# Fitting a minibinder to inosine-5'-monophosphate dehydrogenase

This site on inosine-5'-monophosphate dehydrogenase poses a mixed chemical problem: greasy valine, leucine and phenylalanine side chains lie close to charges of both signs. Covering nonpolar surface is generally favorable, while stripping water from a charge is costly, and an 83-residue minibinder has to manage both.

Target sequence: MRHRMVSDLMTTSVVRVRPDTGFKEIAKLLAEYDITAVPVVDDDDRPVGVVSEADLLRKEAAQLDPAGLLPVLHPKPAARAKAEAATAEGLMNSPAVTAQPQWTVVEAAQVMERHRVKRLPVVDEAGRLVGLISRADLLRVFLRGDRAIREEINGEVLLRTLGIAPDTVVVRVVDGRVTLRGTVERKSLAPVVVRLCGGVDGVVDVSAELDHRVDDTPAGAEQGTSRRSQLAS

Starting binder: SLKEEIEKAKKEVRSILSEIGLSEESIKENSNESLAYALFFSLLASDDPGDEDLVEFIAFALKFLRRKNPKFARAYKKYKASQ

The predicted pose of the binder on its target:
């Protein structure tokens, strides 16, 4: 039985920054890569913190008039400039709360809740950054769980691999349990369909109620095998 | 508004989880049901303004859990009757 792990969902091409990376460069990276957070890593590629878009906004606000008494006019340019002089080390949440590739996705979600973080840098046994997993990744994969399995079975297993036309086999997926009903062209295809569906990531069980149009099994092959052996030889 | 819809959904989730007595310690299985509960707790603990995926997640997860967990389904029905 296959379990969903952090390594199954994590991003492996992770944009990262150094502790001395400046506010403006961090903001530019977030915008350029369309991401909302970056890990801060040391010289050994080990996470020491995380800077998020929210952290940038929060730091900027704290540098403005915290008393809120300066009315009306405008935030002080000096407060803005001071915030923009900050580096990743001064902006980040530290120490970094991290995950490991072999954690379950449930464990990752619980750590996110416990530490009130939306993202976990993923580290190897040496503590080096190997990935990033976010709450949004977990939300997206959960919502695509059974639906994504069903779509893969229909599109990749049935149509592309086996040439089985849409709607000739009805696929239902509930909590990774696959139910197949319908008719396949040949009797010998039924166990192949079941085996291939069982190989789809996230499938726990396959239950099949498959009829066939043509019986091409050994009972028929006993007649054909005898004749084919004489002809082939 | 989206923020108001999210806060209303959070109240609903919070009420149902409290009614069934579910705690984070009871979430141990690596299953879609357990992931849904863990994500509910993560989202309830968050003070971040609404994420557009949050409303879709809550609606889907409520429907999913109602089918999978009779205790959850009864608590959902009780909450809706009180609204």
């Amino acid at each position: 039985m296959r379990h969903r792990m952090v390594s199954d969902l994590m991003t492996t091409s992770v944009v990262r920054v150094r502790p001395d990376t400046g506010f403006k460069e961090i903001a530019k990276l977030l915008a350029e890569y369309d991401i909302t957070a970056v890990p801060v890593v040391d010289d050994d590629d080990r996470p020491v913190g995380v800077v998020s878009e929210a952290d940038l906004l929060r730091k900027e606000a704290a540098q403005l008039d915290p008393a809120g008494l300066l009315p009306v006019l405008h935030p002080k340019p000096a407060a803005r400039a001071k915030a923009e002089a900050a580096t990743a080390e001064g902006l980040m949440n530290s120490p970094a709360v991290t995950a490991q590739p072999q954690w379950t996705v449930v464990e990752a979600a619980q750590v996110m809740e416990r530490h009130r973080v939306k993202r976990l840098p993923v580290v190897d046994e040496a503590g080096r950054l190997v990935g990033l997993i976010s709450r949004a990744d977990l939300l997206r994969v959960f919502l695509r769980g059974d639906r994504a399995i069903r779509e893969e079975i229909n599109g990749e297993v049935l149509l592309r691999t086996l040439g089985i036309a849409p709607d000739t086999v009805v696929v239902r997926v509930v909590d990774g349990r696959v139910t197949l009903r319908g008719t396949v062209e040949r009797k010998s295809l039924a166990p192949v369909v079941v085996r291939l569906c069982g190989g789809v990531d996230g499938v726990v069980d396959v239950s099949a109620e498959l009829d066939h149009r043509v019986d091409d099994t050994p009972a028929g092959a006993e007649q054909g095998t005898s004749r084919r052996s004489q002809l082939a030889s | 508004s989206l923020k108001e819809e999210i806060e209303k959904a959070k109240k609903e989730v919070r009420s149902i989880l409290s009614e069934i007595g579910l705690s984070e310690e009871s979430i141990k299985e690596n299953s879609n049901e357990s992931l849904a509960y863990a994500l509910f707790f993560s989202l309830l603990a968050s003070d971040d303004p609404g994420d557009e995926d949050l409303v879709e997640f809550i609606a889907f997860a409520l429907k999913f859990l109602r089918r999978k967990n009779p205790k959850f389904a009864r608590a959902y029905k009780k909450y809706k009757a009180s609204q």

All structures and outcomes here come from computation, with no affinity measured. Each step changes binder residues in the current lead, the best design so far, and target residues are marked as such.

## Methionine in place of Glu29, glutamine in place of Asn30, phenylalanine in place of Ala38

Loop residue Asn30 hydrogen-bonds to the backbone of target Arg4 and rests on target Thr104. Glu29 and helix 2's Ala38 graze the target around Val106. Suppose these changes were introduced: what would happen to binding?

It is predicted to weaken greatly, and no reliable complex emerges. Longer glutamine may misplace the hydrogen bond, or phenylalanine may crowd the target.

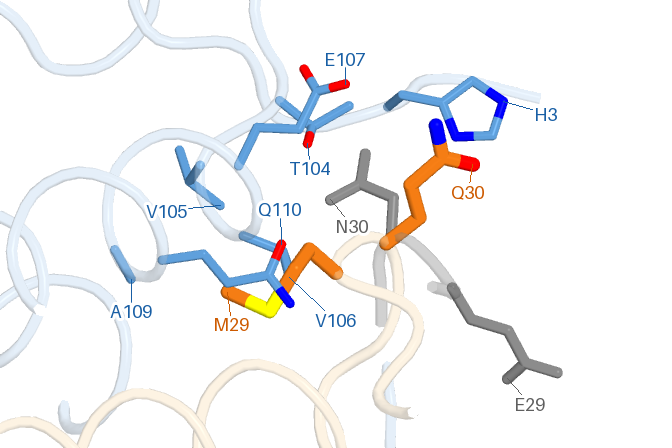
Changes at 29 and 30, overlaid on the earlier pose near target Thr104 and Val106, with old side chains gray, new ones orange and target residues blue. Only one of the repeated predictions is pictured each time, with dashes for its possible hydrogen bonds; the description keeps to bonds found in a majority of the models.

## Lysine in place of Glu29, tryptophan in place of Phe57 and Phe60

Both helix 3 phenylalanines meet target Phe142, and Phe57 also reaches target Leu139. Glu29 skims target Val106. How does this variant stack up against the current lead?

Far behind it in the prediction, with no dependable placement. Two larger rings may not fit together here.

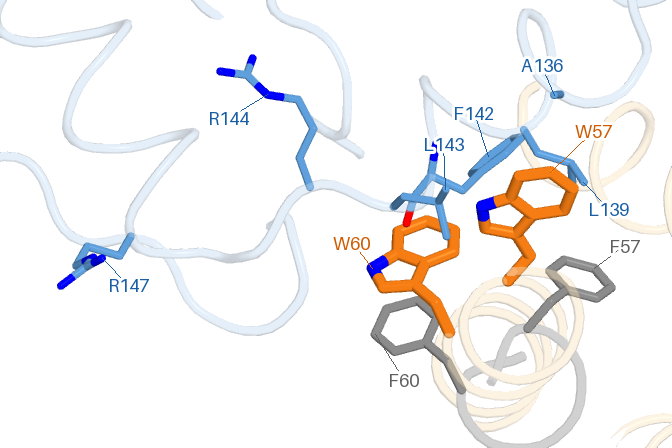
Tryptophans at 57 and 60 near target Leu139 and Phe142.

## Threonine in place of Asn30, alanine in place of Leu35

Leu35, in helix 2, nestles against target Val105, Val106 and Phe142, while Asn30 meets target Arg4 and Thr104. In which direction do these changes push binding?

Steeply downward, the model suggests, leaving no credible complex. Alanine probably leaves a hydrophobic gap, though threonine may contribute.

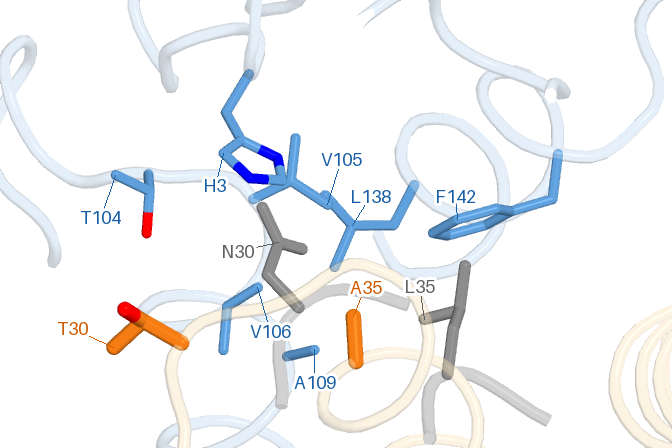
Ala35 and Thr30 near target Thr104, Val105 and Phe142.

## Isoleucine in place of Glu29, threonine in place of Asn30

In this loop, Glu29 brushes target Val106 and Asn30 hydrogen-bonds to target Arg4. These changes would impair recognition of the target. True?

True, predicted recognition is severely impaired, with no convincing fit. Two side chains that branch near the backbone may distort the loop.

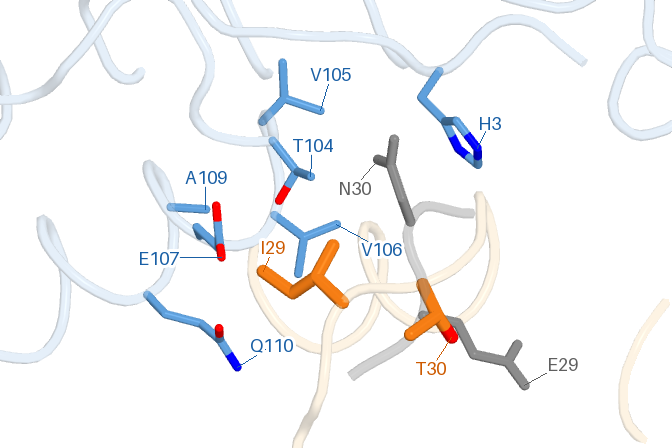
Ile29 and Thr30, overlaid on the earlier pose near target Thr104 and Val106.

## Phenylalanine in place of Leu35, tyrosine in place of Phe41, lysine in place of Leu43

Along helix 2, Leu35 contacts target Val105, Val106 and Phe142, Phe41 grazes target Glu113, and Leu43 lies against target Arg135. What would happen to binding with these changes?

It would probably weaken sharply, as the model finds no trustworthy arrangement. Lysine may repel the arginine, and a ring at 35 may be too bulky.

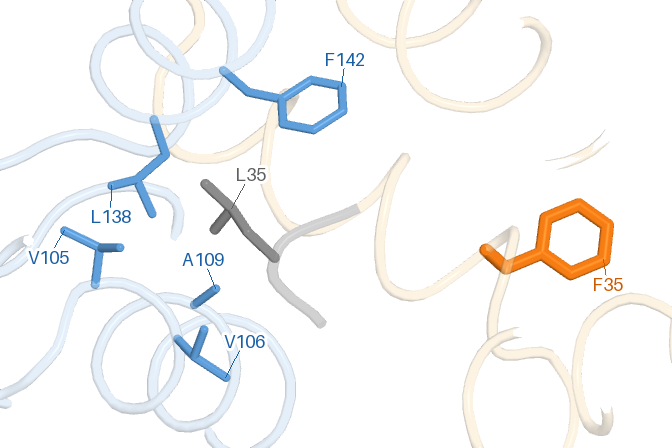
Phe35, overlaid on the earlier pose near target Val105, Val106 and Phe142.

## Asparagine in place of Glu24 and Ala38

Loop residue Glu24 sits against like-charged target Glu113, its backbone hydrogen-bonded to target Gln110. Ala38 lightly meets target Val106, Ala109 and Gln110. How does this variant compare with the current lead?

It is predicted far behind, with no settled position. Removing a repulsion should help, so suspicion falls on the larger, polar residue at 38.

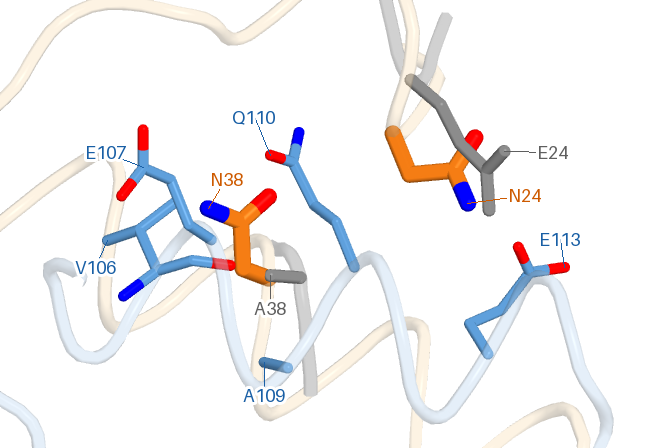
Asn24 and Asn38, overlaid on the earlier pose near target Gln110 and Glu113.

## Glutamine in place of Glu29, methionine in place of Phe57

Glu29 hardly reaches target Val106, whereas Phe57 leans on target Leu139 and Phe142. Which way do these changes push binding?

Far downward in the prediction. With no reliable structure, contacts cannot explain why.

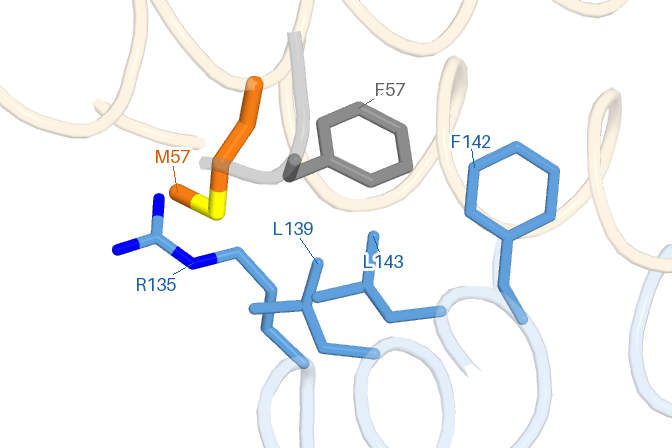
Met57 near target Leu139 and Phe142.

## Tyrosine in place of Ser42, aspartate in place of Leu43

These helix 2 neighbors touch target Glu113 and Arg135, respectively. Changing them would impair recognition. True?

True, the computed loss is large and the binder's placement uncertain. Tyrosine may be oversized, and aspartate, despite its complementary charge, gives up leucine's nonpolar surface.

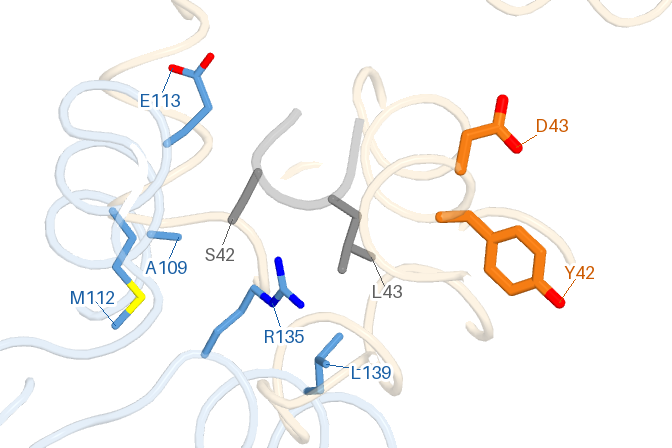
Tyr42 and Asp43, overlaid on the earlier pose near target Glu113 and Arg135.

## Aspartate in place of Ser46, isoleucine in place of Phe60

Loop residue Ser46 just reaches target Lys118 and Arg135, and Phe60 rests on target Phe142. Suppose both changes were made: what would happen to binding?

It is expected to improve, and this variant replaces the start as the current lead. Asp46 forms a salt bridge with target Arg135, and Ile60 contacts target Phe142 and Leu143. Either gain may outweigh the losses elsewhere, which include Glu24's backbone hydrogen bond.

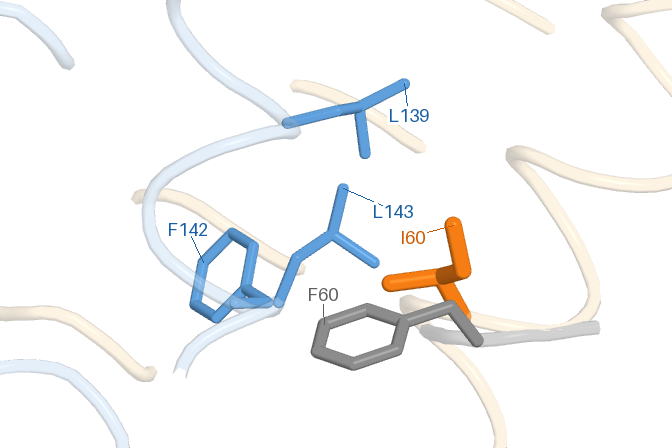
Isoleucine in place of Phe60 near target Phe142 and Leu143, with the old binder overlaid on the new pose.

## Glutamate in place of Leu43, methionine in place of Arg67

Leu43 lies along target Arg135, and helix 3's Arg67 touches target Val204. How does this variant stack up against the current lead?

Far behind, by prediction, with no credible complex. Lysine, aspartate and now glutamate at 43 all accompany large losses, suggesting a need for nonpolar character, although none is tested alone.

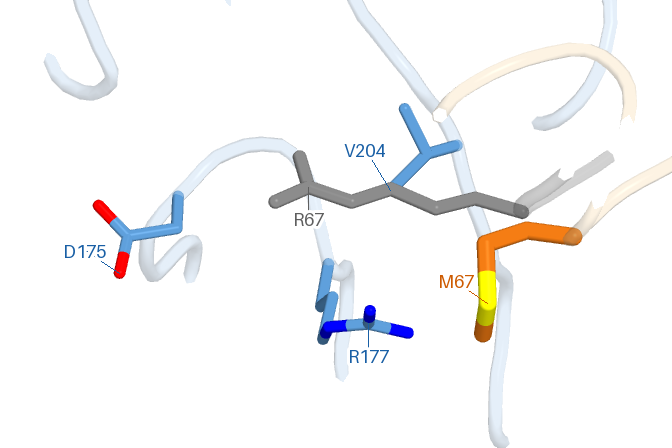
Met67 near target Arg177 and Val204.

## Proline in place of Glu24, glutamine in place of Phe57

Glu24 remains near the negative charge of target Glu113, while Phe57 now contacts target Ala136 and Leu139. In which direction do these changes push binding?

Upward in the prediction, so both are carried forward. Pro24 grazes target Gln110 and Glu113, plausibly relieving repulsion. Gln57 still touches target Leu139 and hydrogen-bonds to target Arg135, which may suit this border between greasy and charged surface.

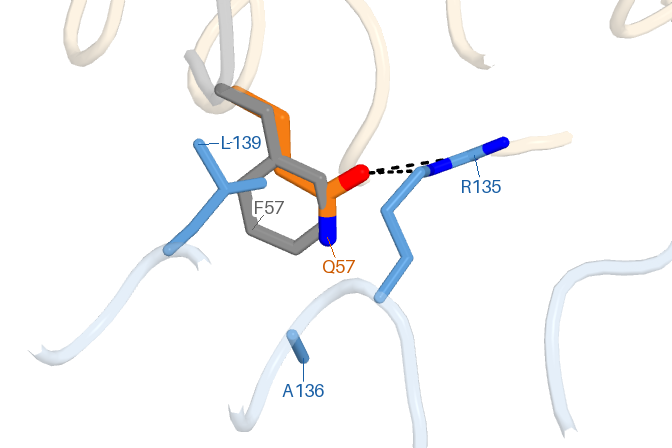
Gln57 near target Arg135 and Leu139.

## Methionine in place of Leu35, glutamate in place of Asp48, tryptophan in place of Asp51

Leu35 sits among target Val105, Val106, Leu138 and Phe142. Both loop aspartates pair with target Lys118, and Asp51 also with target Arg135. These changes would impair recognition. True?

True, modelled recognition suffers badly. Glu48 bridges to target Arg58 and Lys118 but approaches like-charged target Asp55. Met35 loses target Val106 and Phe142, and Trp51 finds no lasting partner. The lost packing and salt bridges probably outweigh the gain.

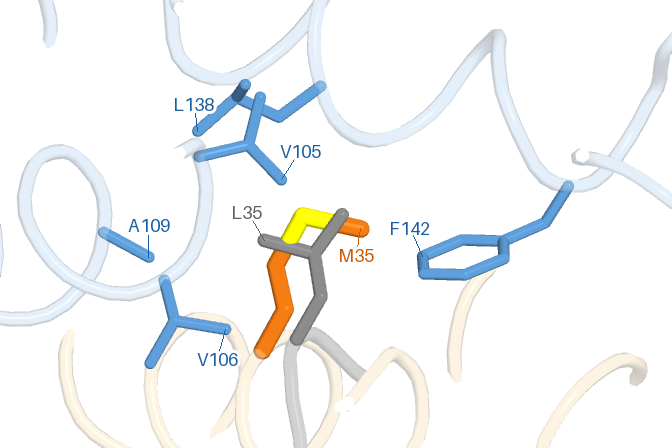
Met35 near target Val105, Leu138 and Phe142.

## Isoleucine in place of Leu43, lysine in place of Asp48

Leu43 touches target Arg135, and Asp48 pairs with target Lys118. What would these changes do to binding?

Little difference is predicted, and the current lead stays. Ile43 preserves the arginine contact, while Lys48 gives up the salt bridge and only brushes target Arg58 and Asn93. That bridge seems dispensable, though a new hydrogen bond from Asp51 to target Thr36 may compensate.

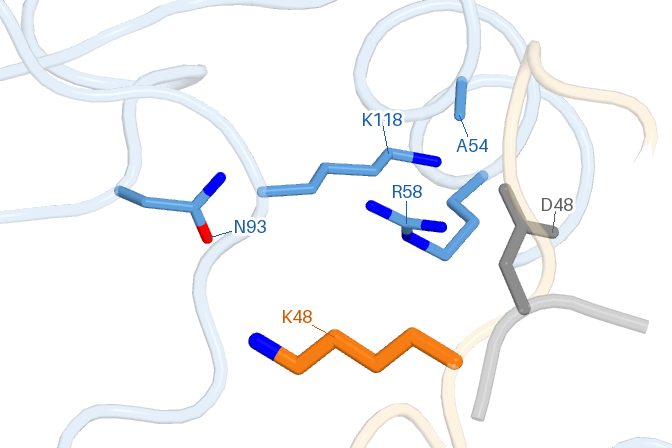
Lys48 near target Arg58, Asn93 and Lys118.

## Tyrosine in place of Arg67, serine in place of Lys68

In helix 3, Arg67 skims target Val204 and Lys68 has no consistent partner. How does this variant compare with the current lead?

Roughly level in the prediction, so neither change is kept. Both new residues contact target Val204, and Tyr67 adds target Arg177. Such peripheral packing apparently counts for little.

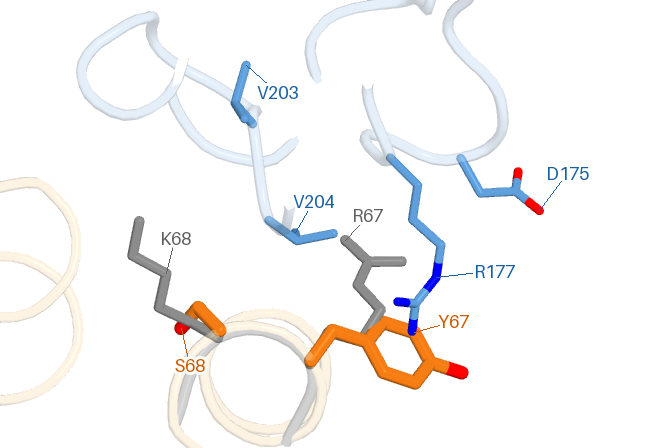
Tyr67 and Ser68 near target Arg177 and Val204.

## Alanine in place of Glu29 and Asp46

Glu29 grazes target Val106, and Asp46 now pairs with target Lys118 and Arg135. Which way do the alanines push binding?

Downward, the model indicates. Ala29 keeps the same faint contact, but Ala46 cannot form salt bridges, and Asp48 loses its own to target Lys118. The missing charge at 46 is the likelier cause.

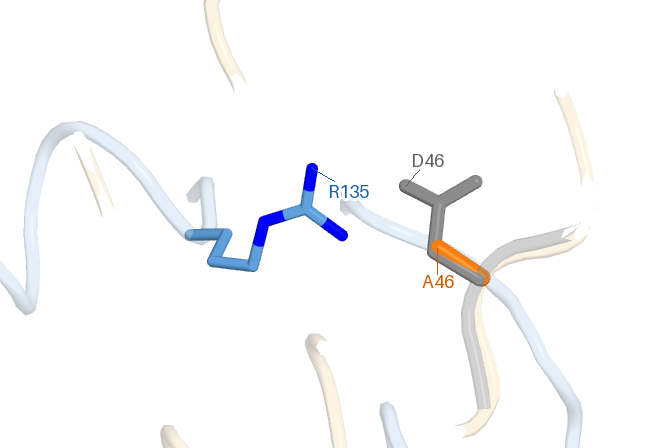
Alanine in place of Asp46 near target Arg135, with the old binder overlaid on the new pose.

## Tryptophan in place of Asn32, lysine in place of Phe41, isoleucine in place of Phe64

In helix 2, Asn32 brushes target Val141 and Phe142, and Phe41 meets target Glu113. Helix 3's Phe64 rests on target Phe142. These changes would impair recognition. True?

True, the predicted loss is large. Trp32 and Ile64 both contact target Phe142, and Lys41 pairs with target Glu113, yet the binder shifts. Ile27 loses its backbone hydrogen bond to target Gln110, and Asn30 leaves target Thr104. Attractive local contacts may come at the expense of overall fit.

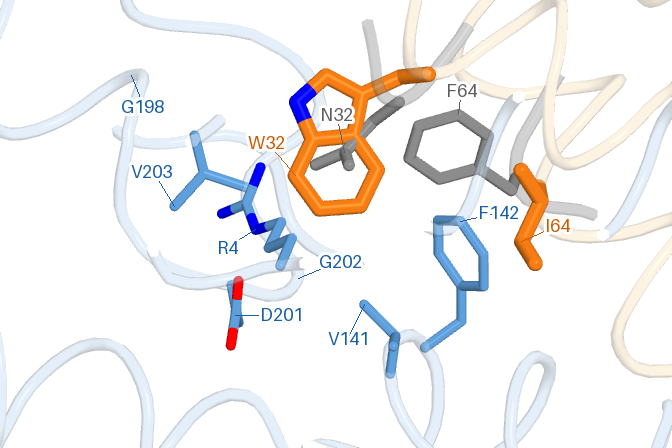
Trp32 and Ile64 near target Val141 and Phe142.

## Serine in place of Glu29, leucine in place of Phe40, aspartate in place of Arg67

Glu29 and Arg67 lightly touch target Val106 and Val204, respectively, and helix 2's Phe40 has no regular target partner. Suppose these changes were introduced: what would happen to binding?

It is predicted to improve, making this the current lead. Ser29 still grazes target Val106, and neither Leu40 nor Asp67 holds the target. Asn30 gains a hydrogen bond to target Thr104, while Gln57 loses its bond to target Arg135. These contacts do not clearly explain the improvement.

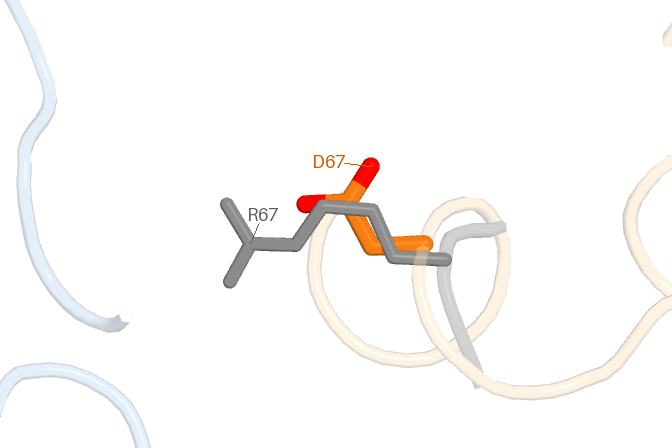
Aspartate in place of Arg67, with the old binder overlaid on the new pose and no target residue close enough to draw.

## Asparagine in place of Ser42, glutamine in place of Phe64

Ser42 touches target Glu113 and hydrogen-bonds to target Arg135, while Phe64 lies against target Phe142. How does this variant stack up against the current lead?

Behind it, by prediction. Asn42 keeps the hydrogen bond, and Gln64 bonds to the backbone of target Arg140 and touches target Leu143. However, the binder shifts and Ile27 again loses target Gln110, perhaps through added bulk at 42 or the missing ring at 64.

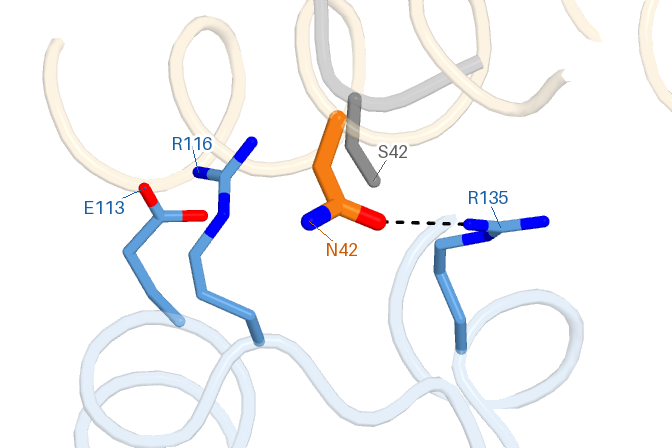
Asparagine in place of Ser42 near target Glu113, Arg116 and Arg135, with the old binder overlaid on the new pose.

## What this target wants from a binder

The best design in the series carries Pro24, Ser29, Leu40, Asp46, Gln57, Ile60 and Asp67. It ranks far above the start, with a confidently predicted interface.

Final binder: SLKEEIEKAKKEVRSILSEIGLSPESIKSNSNESLAYALLFSLLADDDPGDEDLVEQIAIALKFLRDKNPKFARAYKKYKASQ

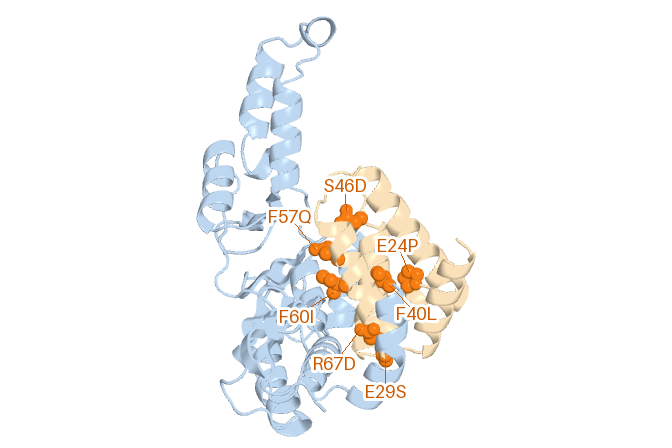
The final complex, with the target pale blue, the binder pale orange and side chains that differ from the start as orange spheres.

The predictions favor a nonpolar center, in which binder Leu35, Ala36, Leu39, Ile60 and Phe64 surround target Phe142 and cover neighboring valines and leucines. Leucine or isoleucine suits position 43, against target Arg135, and glutamine is accommodated at 57.

Beside that center, they favor acidic residues facing target Lys118 and Arg135, especially binder Asp46 and possibly Asp51, with Asp48 more negotiable. Near target Glu113, they favor uncharged Pro24 and small Ser42. Binder Asn30 and the backbone of Ile27 appear to anchor their loop to target Thr104 and Gln110.

Because every step combines changes, these preferences remain inferences. The predictions argue against charge at 43, larger side chains at 38 or 42, paired tryptophans at 57 and 60, and replacing Leu35 or Asn30. They also disfavor new contacts that come with a shift away from the loop's anchors.